# Side-chain changes in a nanobody against a bacterial monooxygenase

A lysine on one helix of the target, an antibiotic biosynthesis monooxygenase from Alphaproteobacteria, is ringed by acidic, polar and aromatic side chains of the starting nanobody. Every structure and binding outcome described here is computed rather than measured.

Target sequence: MIVIAGTVRIAPGSLDRFRDEMTAMIEASRAENGCIRYAYAIDTLDAGIMHVAEAWRDMAALKAHFTAPHMADWQKVTTQIGVTERNLVLYKTDEGKAL

Starting nanobody: QVQLQESGGGLVQAGGSLRLSCAASGRTFRLFAMGWFRQAPGTEREFVAAIFLDDDSTYYADSVKGRFTISIDKAKNTVYLQMNSLKPEDTAVYYCAARYLTGPFRAWPYWGQGTQVTVSS

In silico complex, binder last:
């Protein structure tokens, strides 16, 4: 299993300005074969920080995700948002244990 | 930090072939993927092909499968797109793109300036 977790910095209010595009990207990504989790959330204490939580069955599923049509659309949006301060980590892991 | 330069575009008759090249320079260490996108006038930029450098796995858009082949010369940090059986609908500006493993939020952060491919009927 592949887990991607961490944060990116965005201009505060960018989520609201691009909400339709973000929603479309998340829904399309969650529908991909091998997508286990795909979630983005604004930090409670800093509206300029967005938390990224993704999980993928394997590297092949993640590679297919980078080539998906909705990622090209998302690329236009991320250029306009001006994402900075990317602190993301990829983990190769097992399924974990439910708490 | 990585710079990309495309070459090999031009005018070709339908059914013909072209080979595009994209040379990567600058910070090429640990590049994770290189690929090709295209954009025709009045359309969205679309994915064409990608190669992932960890295992040489390749991915193609359905519209080009069986006609286009992506390959890499890792010693030259150069990716190629062999385009066979070209159709007028393949007419577009072709862009080389690259990414490192880190930063999955941005799918493809690095781009060349593009090379024009024109397929005449």
């Amino acid at each position: 299993m592949i887990v991607i977790a961490g944060t990116v910095r965005i201009a505060p209010g960018s989520l609201d300005r691009f909400r339709d595009e973000m929603t479309a990207m998340i829904e399309a990504s969650r529908a991909e074969n091998g997508c286990i989790r795909y979630a983005y959330a604004i930090d409670t204490l800093d509206a300029g920080i967005m938390h990224v939580a993704e999980a993928w069955r394997d590297m092949a599923a993640l590679k297919a995700h980078f080539t998906a049509p909705h990622m090209a659309d998302w690329q236009k949006v991320t250029t306009q948002i001006g994402v900075t301060e990317r602190n993301l980590v990829l983990y190769k892991t097992d399924e974990g244990k439910a708490l | 930090q990585v710079q990309l330069q495309e070459s090999g575009g031009g005018l070709v008759q339908a059914g013909g072939s072209l080979r595009l090249s994209c040379a990567a320079s600058g910070r090429t260490f640990r590049l994770f993927a290189m690929g090709w996108f295209r954009q025709a006038p009045g359309t969205e930029r679309e994915f064409v092909a990608a190669i992932f450098l960890d295992d040489d796995s390749t991915y193609y858009a359905d519209s080009v499968k069986g006609r286009f082949t992506i390959s890499i010369d890792k010693a030259k940090n150069t990716v190629y797109l062999q385009m066979n059986s070209l159709k007028p609908e393949d007419t577009a500006v072709y862009y080389c793109a690259a990414r490192y493993l880190t930063g999955p939020f941005r799918a493809w952060p690095y781009w060349g300036q593009g090379t024009q491919v024109t397929v005449s009927s």

Numbering runs sequentially along each chain, without an antibody scheme. The lysine is target K63, which meets the binder's CDR2, while CDR3 reaches into a hydrophobic pocket around target Y40 and W74. Each variant is built on, and compared with, the best design so far.

## 1. F105L

Under F105L, predicted binding to the target is essentially unaffected. In CDR3, F105 fills the pocket lined by target V8, Y40, M50, W74, T78 and V83, and its backbone hydrogen-bonds to W74. The smaller leucine keeps only Y40 and V83, so the contacts do not explain the tie. The starting design stays.

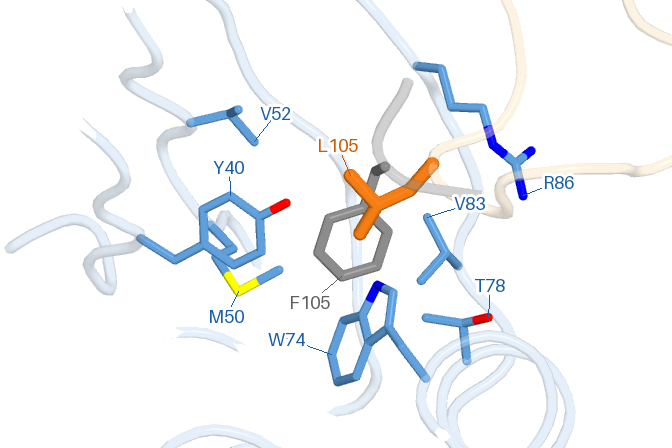
F105L among target Y40, M50, W74, T78 and V83, with the old side chain gray, the new one orange and target residues blue. Each close-up shows one of several predicted models, with close polar atoms joined by dashes; the text goes by what most predictions agree on, which may be fewer bonds.

## 2. F105L and R106G

F105L with R106G is expected to improve binding. Neither arginine nor glycine at CDR3 position 106 makes much contact, but L105 now packs against target Y40, W74 and T78 and has the backbone hydrogen bond to W74. Since F105L alone is neutral, the gain points to glycine, whose flexibility may help the loop seat the leucine. Both mutations are carried forward.

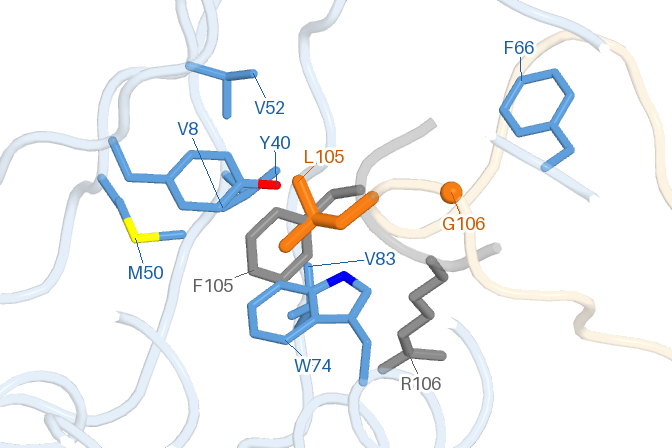
F105L and R106G with target Y40, F66, W74 and V83.

## 3. F32V and L101W

Our model suggests that F32V with L101W hinders recognition of the target. In CDR1, F32 covers target M59, K63 and F66, whereas valine makes no steady contact. In CDR3, W101 retains the leucine's contact with target L90 and spreads onto the patch that F32 vacates. One aromatic ring apparently fails to replace the other, though their effects cannot be separated. Neither mutation is kept.

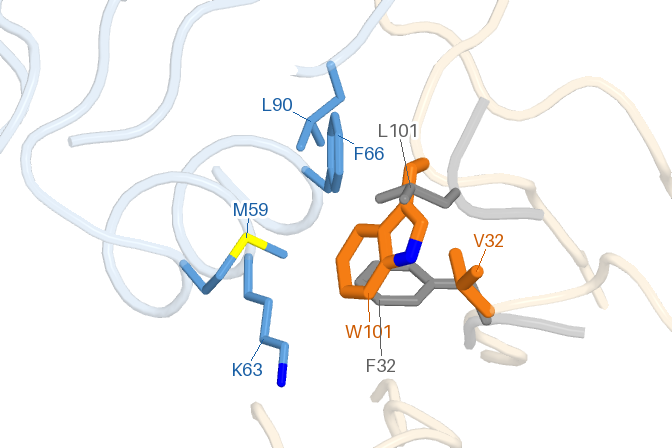
L101W and F32V beside target M59, K63, F66 and L90.

## 4. Y59N and L105V

With Y59N and L105V, computed binding is worse. Y59 in CDR2 lies across target K63, A64 and T67 and hydrogen-bonds to the A60 backbone; asparagine reaches only T67, albeit with a hydrogen bond. V105 only grazes the pocket and loses the backbone bond to target W74. Both replacements may be too short, and both are dropped.

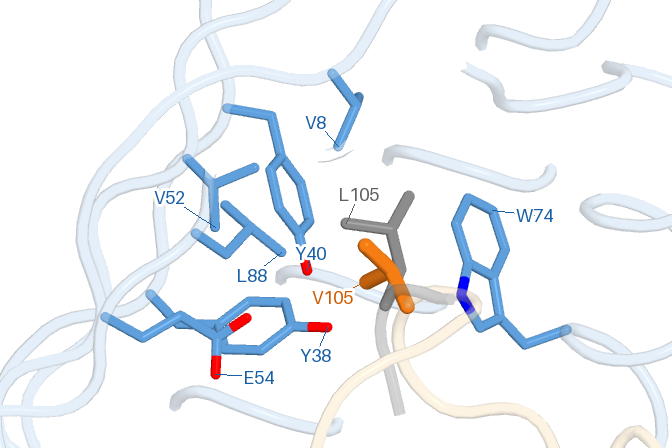
L105V with target V8, Y40, E54 and W74.

## 5. A50F and D54S

A50F with D54S is expected to weaken binding greatly. Both sit in CDR2, where A50 lightly touches target T67 and D54 forms a salt bridge with target K63. The variant has no reliable modelled placement, so its contacts are unknown. Crowding by the ring and loss of the charge are both plausible causes. The pair is discarded.

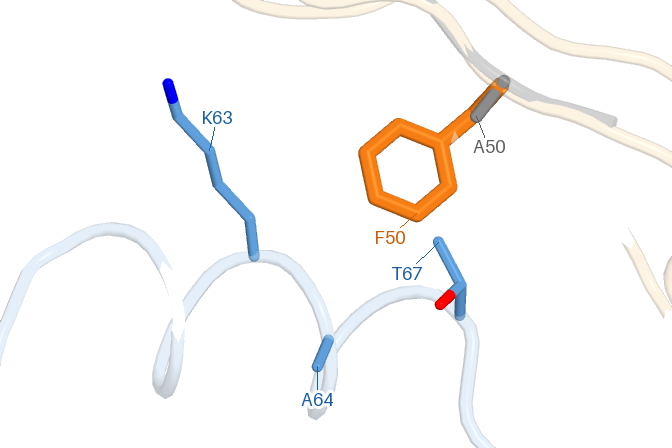
A50F near target K63, A64 and T67, with the variant laid onto the earlier design's pose.

## 6. D55E and L105N

Our model suggests that D55E with L105N severely hinders recognition. In CDR2, the longer glutamate keeps the charge of D55 but loses its salt bridge to target K63. N105 gives up target Y40, W74 and T78, packing only against V83. A polar amide probably suits the hydrophobic pocket poorly, although either change could contribute. Neither is retained.

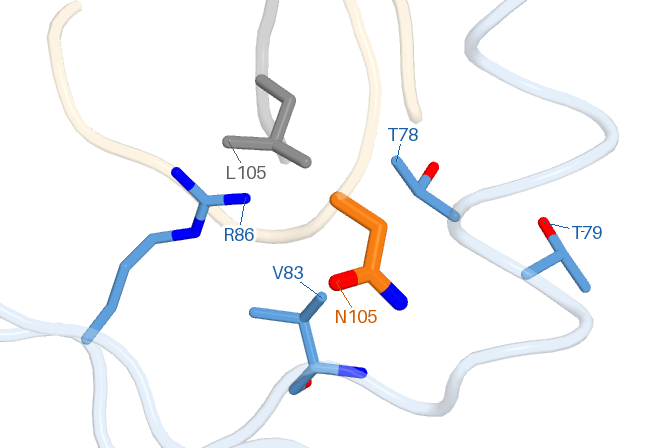
L105N near target T78, T79, V83 and R86, with the old binder laid onto the new pose.

## 7. A50V

Under A50V, predicted binding is worse. Valine packs against target T67, which alanine only brushes, but the binder's F52 and Y59 both lose their contact with that threonine. The added bulk seems to hold these CDR2 rings away from the helix, so gaining a contact here costs more than it returns. Alanine stays.

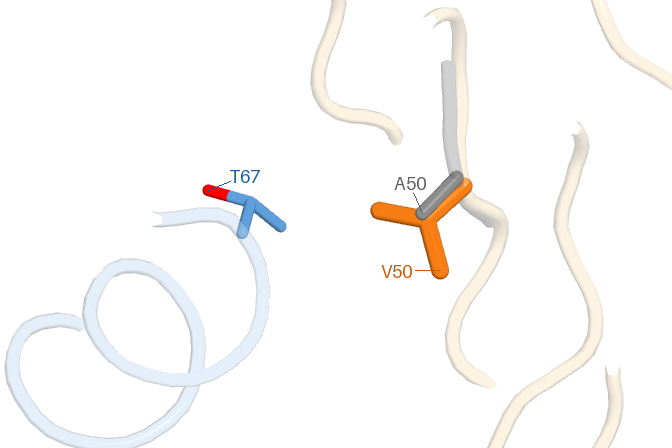
A50V beside target T67.

## 8. F52K and P104L

F52K with P104L is expected to weaken binding sharply. F52 in CDR2 rests on target K63, F66 and T67, while P104 in CDR3 skims target T78 and R86. No dependable pose emerges for the variant. Lysine would put a positive charge near target K63, and removing proline could loosen the loop, but both explanations are conjecture. The pair is set aside.

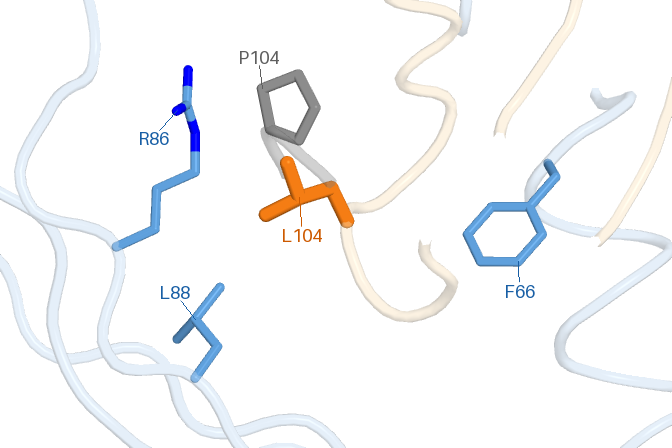
P104L near target F66, R86 and L88, with the variant laid onto the earlier design's pose.

## 9. F32H and A107I

Our model suggests that F32H with A107I impairs recognition. The smaller, more polar histidine loses target M59 and only grazes K63 and F66. In CDR3, I107 keeps the alanine's contact with target Q75 and adds T78. As with F32V, a decline accompanies lost packing at binder position 32, though neither substitution there is tested alone. Both mutations are dropped.

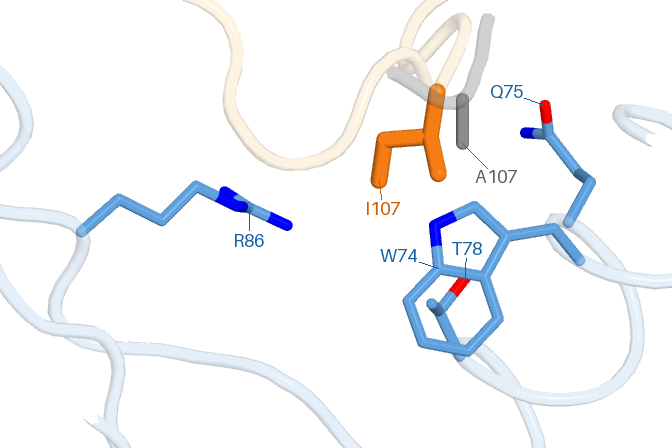
A107I with target W74, Q75, T78 and R86.

## 10. L105I

With L105I, computed binding is worse. Isoleucine preserves the backbone hydrogen bond to target W74, but trades packing against Y40, W74 and T78 for a contact with V8. The two side chains are equal in size, so shape is the likely issue: like valine, isoleucine branches next to the backbone. Leucine stays.

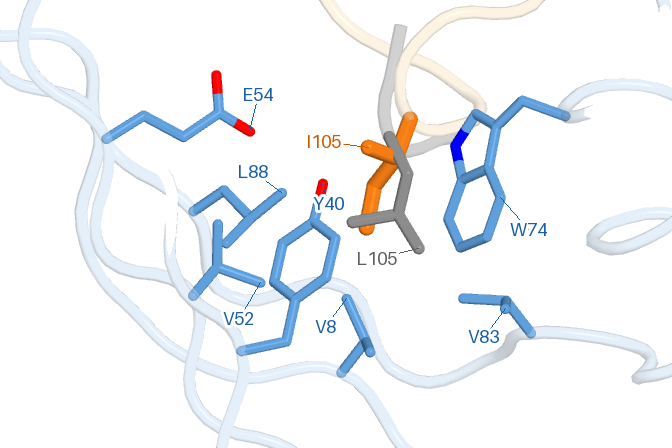
L105I among target V8, Y40, W74 and V83.

## 11. F52Y and L105Y

F52Y with L105Y is expected to weaken binding substantially. Y52 gains a hydrogen bond to the backbone of target K63 but loses F66 and T67. Y105 leaves the leucine's partners for target I4, E54, F66 and L88, hydrogen-bonding to E54. Binder S57 and L101 also lose their contacts. The new hydrogen bonds apparently cannot offset the disrupted packing, and neither tyrosine is kept.

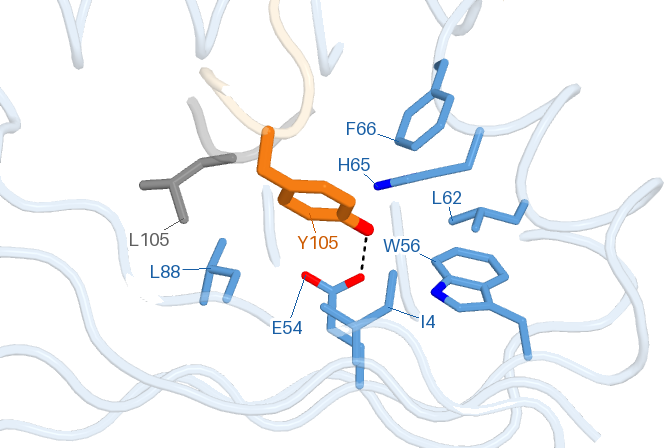
L105Y among target I4, E54, F66 and L88.

## 12. P109E

Our model suggests that P109E enhances recognition of the target. P109 in CDR3 has no steady contact, whereas glutamate forms a salt bridge with R86 in a target loop. Binder L105 also gains target V83, and framework W111 gains target Q75. The charge pair probably anchors the loop beside the pocket. This variant becomes the best design so far.

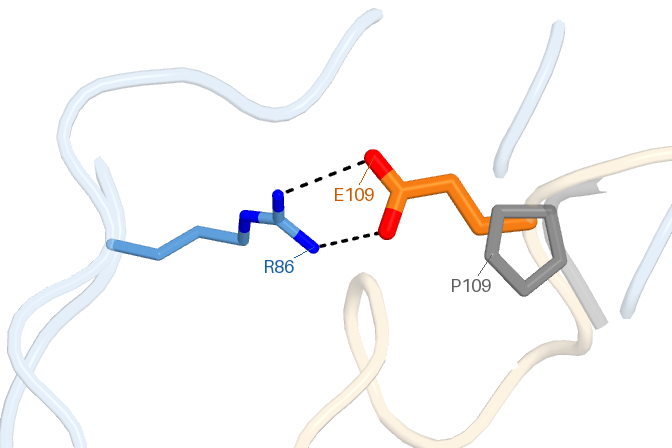
P109E beside target R86.

## 13. P104L and G106A

Under P104L and G106A, predicted binding is far worse. P104 now packs against target V83 and R86, and leucine does the same. A106 presses against target H65, F66 and M71, where glycine makes little contact. The contacts show no obvious defect, but replacing both proline and glycine may alter the loop's preferred shape. Neither mutation is kept.

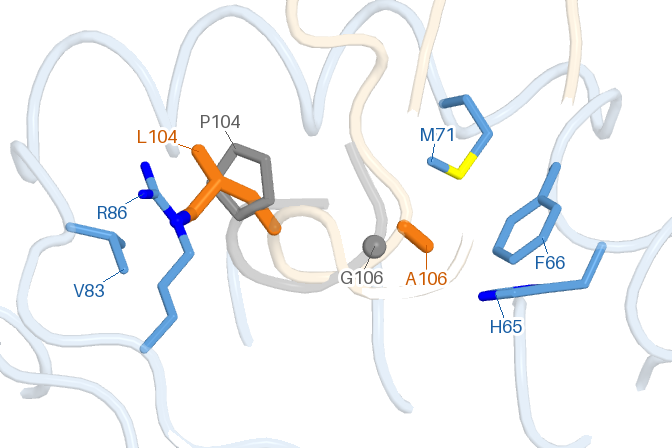
P104L and G106A with target H65, F66, M71, V83 and R86.

## 14. P104L

P104L alone is expected to weaken binding greatly. Leucine again contacts target V83 and R86, but neighboring binder L105 loses target T78 and V83. Proline's constrained backbone may be what aims L105 into the pocket. Since P104L suffices for a large decline, the earlier pairs containing it say little about F52K or G106A. Proline stays.

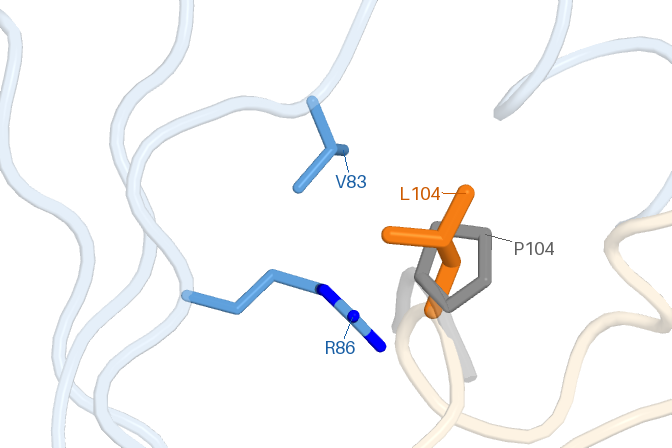
P104L beside target V83 and R86.

## 15. D55T and T102S

Our model suggests that D55T with T102S enhances recognition. T55 replaces the salt bridge to target K63 with a hydrogen bond, while binder D54 still pairs with that charge. In CDR3, T102 packs against target L88, whereas serine only brushes L88 and R86. These contacts do not explain the gain or show which change produces it. Both mutations are carried forward.

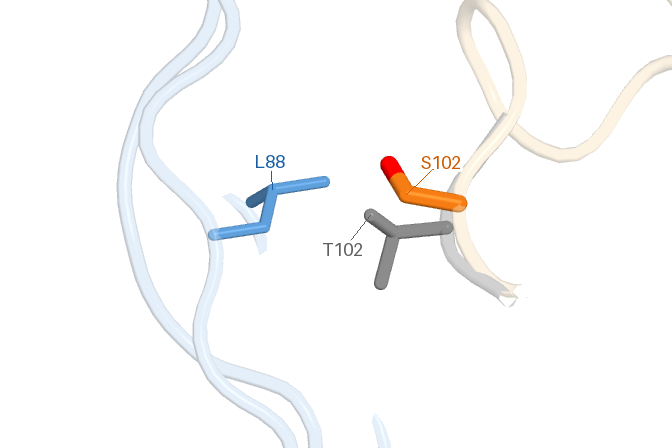
T102S beside target L88.

## 16. R99K and G106S

With R99K and G106S, computed binding is far worse. In CDR3, K99 packs against target F66 as arginine does. S106 hydrogen-bonds to target H65 and packs against H65, F66 and M71, while framework F37 and R45 lose their contacts around target A72 and D73. A side chain at 106 may shift the binder, although R99K could also contribute. Both are dropped.

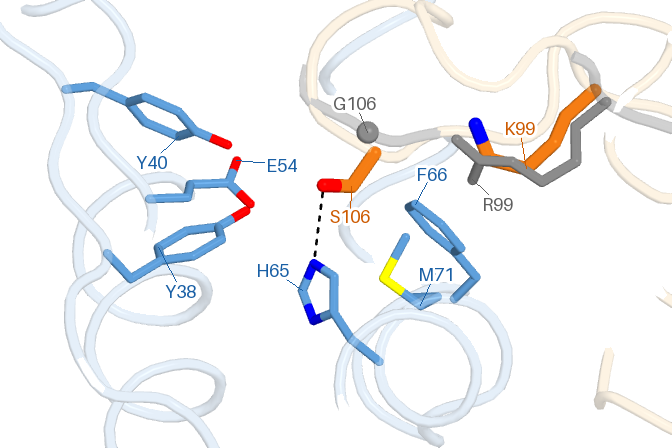
G106S and R99K with target Y40, H65, F66 and M71.

## What the predictions favor

The best design overall is variant 15, carrying D55T, T102S, F105L, R106G and P109E. It is predicted to bind far better than the starting nanobody, with a confidently modelled interface.

Final sequence: QVQLQESGGGLVQAGGSLRLSCAASGRTFRLFAMGWFRQAPGTEREFVAAIFLDTDSTYYADSVKGRFTISIDKAKNTVYLQMNSLKPEDTAVYYCAARYLSGPLGAWEYWGQGTQVTVSS

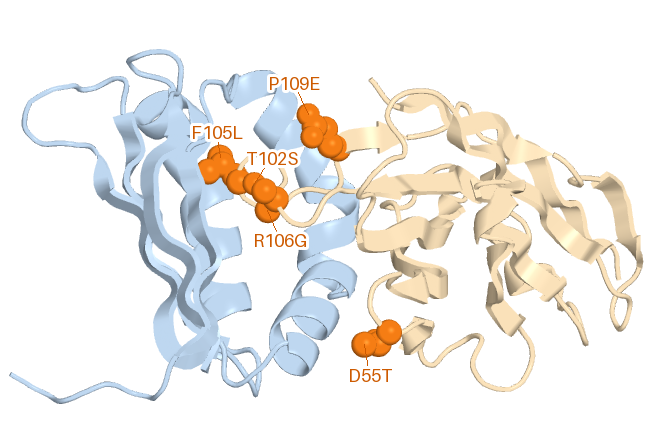
The whole final complex, with the target pale blue, the binder pale orange and side chains that differ from the start as orange spheres.

At the target pocket formed by Y40, M50, W74, T78, I81 and V83, the predictions favor leucine at binder position 105, flanked by proline at 104 and glycine at 106. Phenylalanine does about as well as leucine in the starting loop. Isoleucine does worse, as do the paired variants containing valine, asparagine or tyrosine. Beside the pocket, glutamate at binder position 109 is favored opposite target R86.

Along the target surface from M59 to T67, the favored binder keeps aromatic F32, F52 and Y59, with a small alanine at 50. Target K63 is met by one acid, D54, and the hydroxyls of T55 and S57, so a second salt bridge appears unnecessary. Much of this evidence comes from paired mutations. The clearest things to avoid are added bulk at binder position 50, isoleucine at 105 and leucine in place of P104, each of which disturbs existing packing in the models.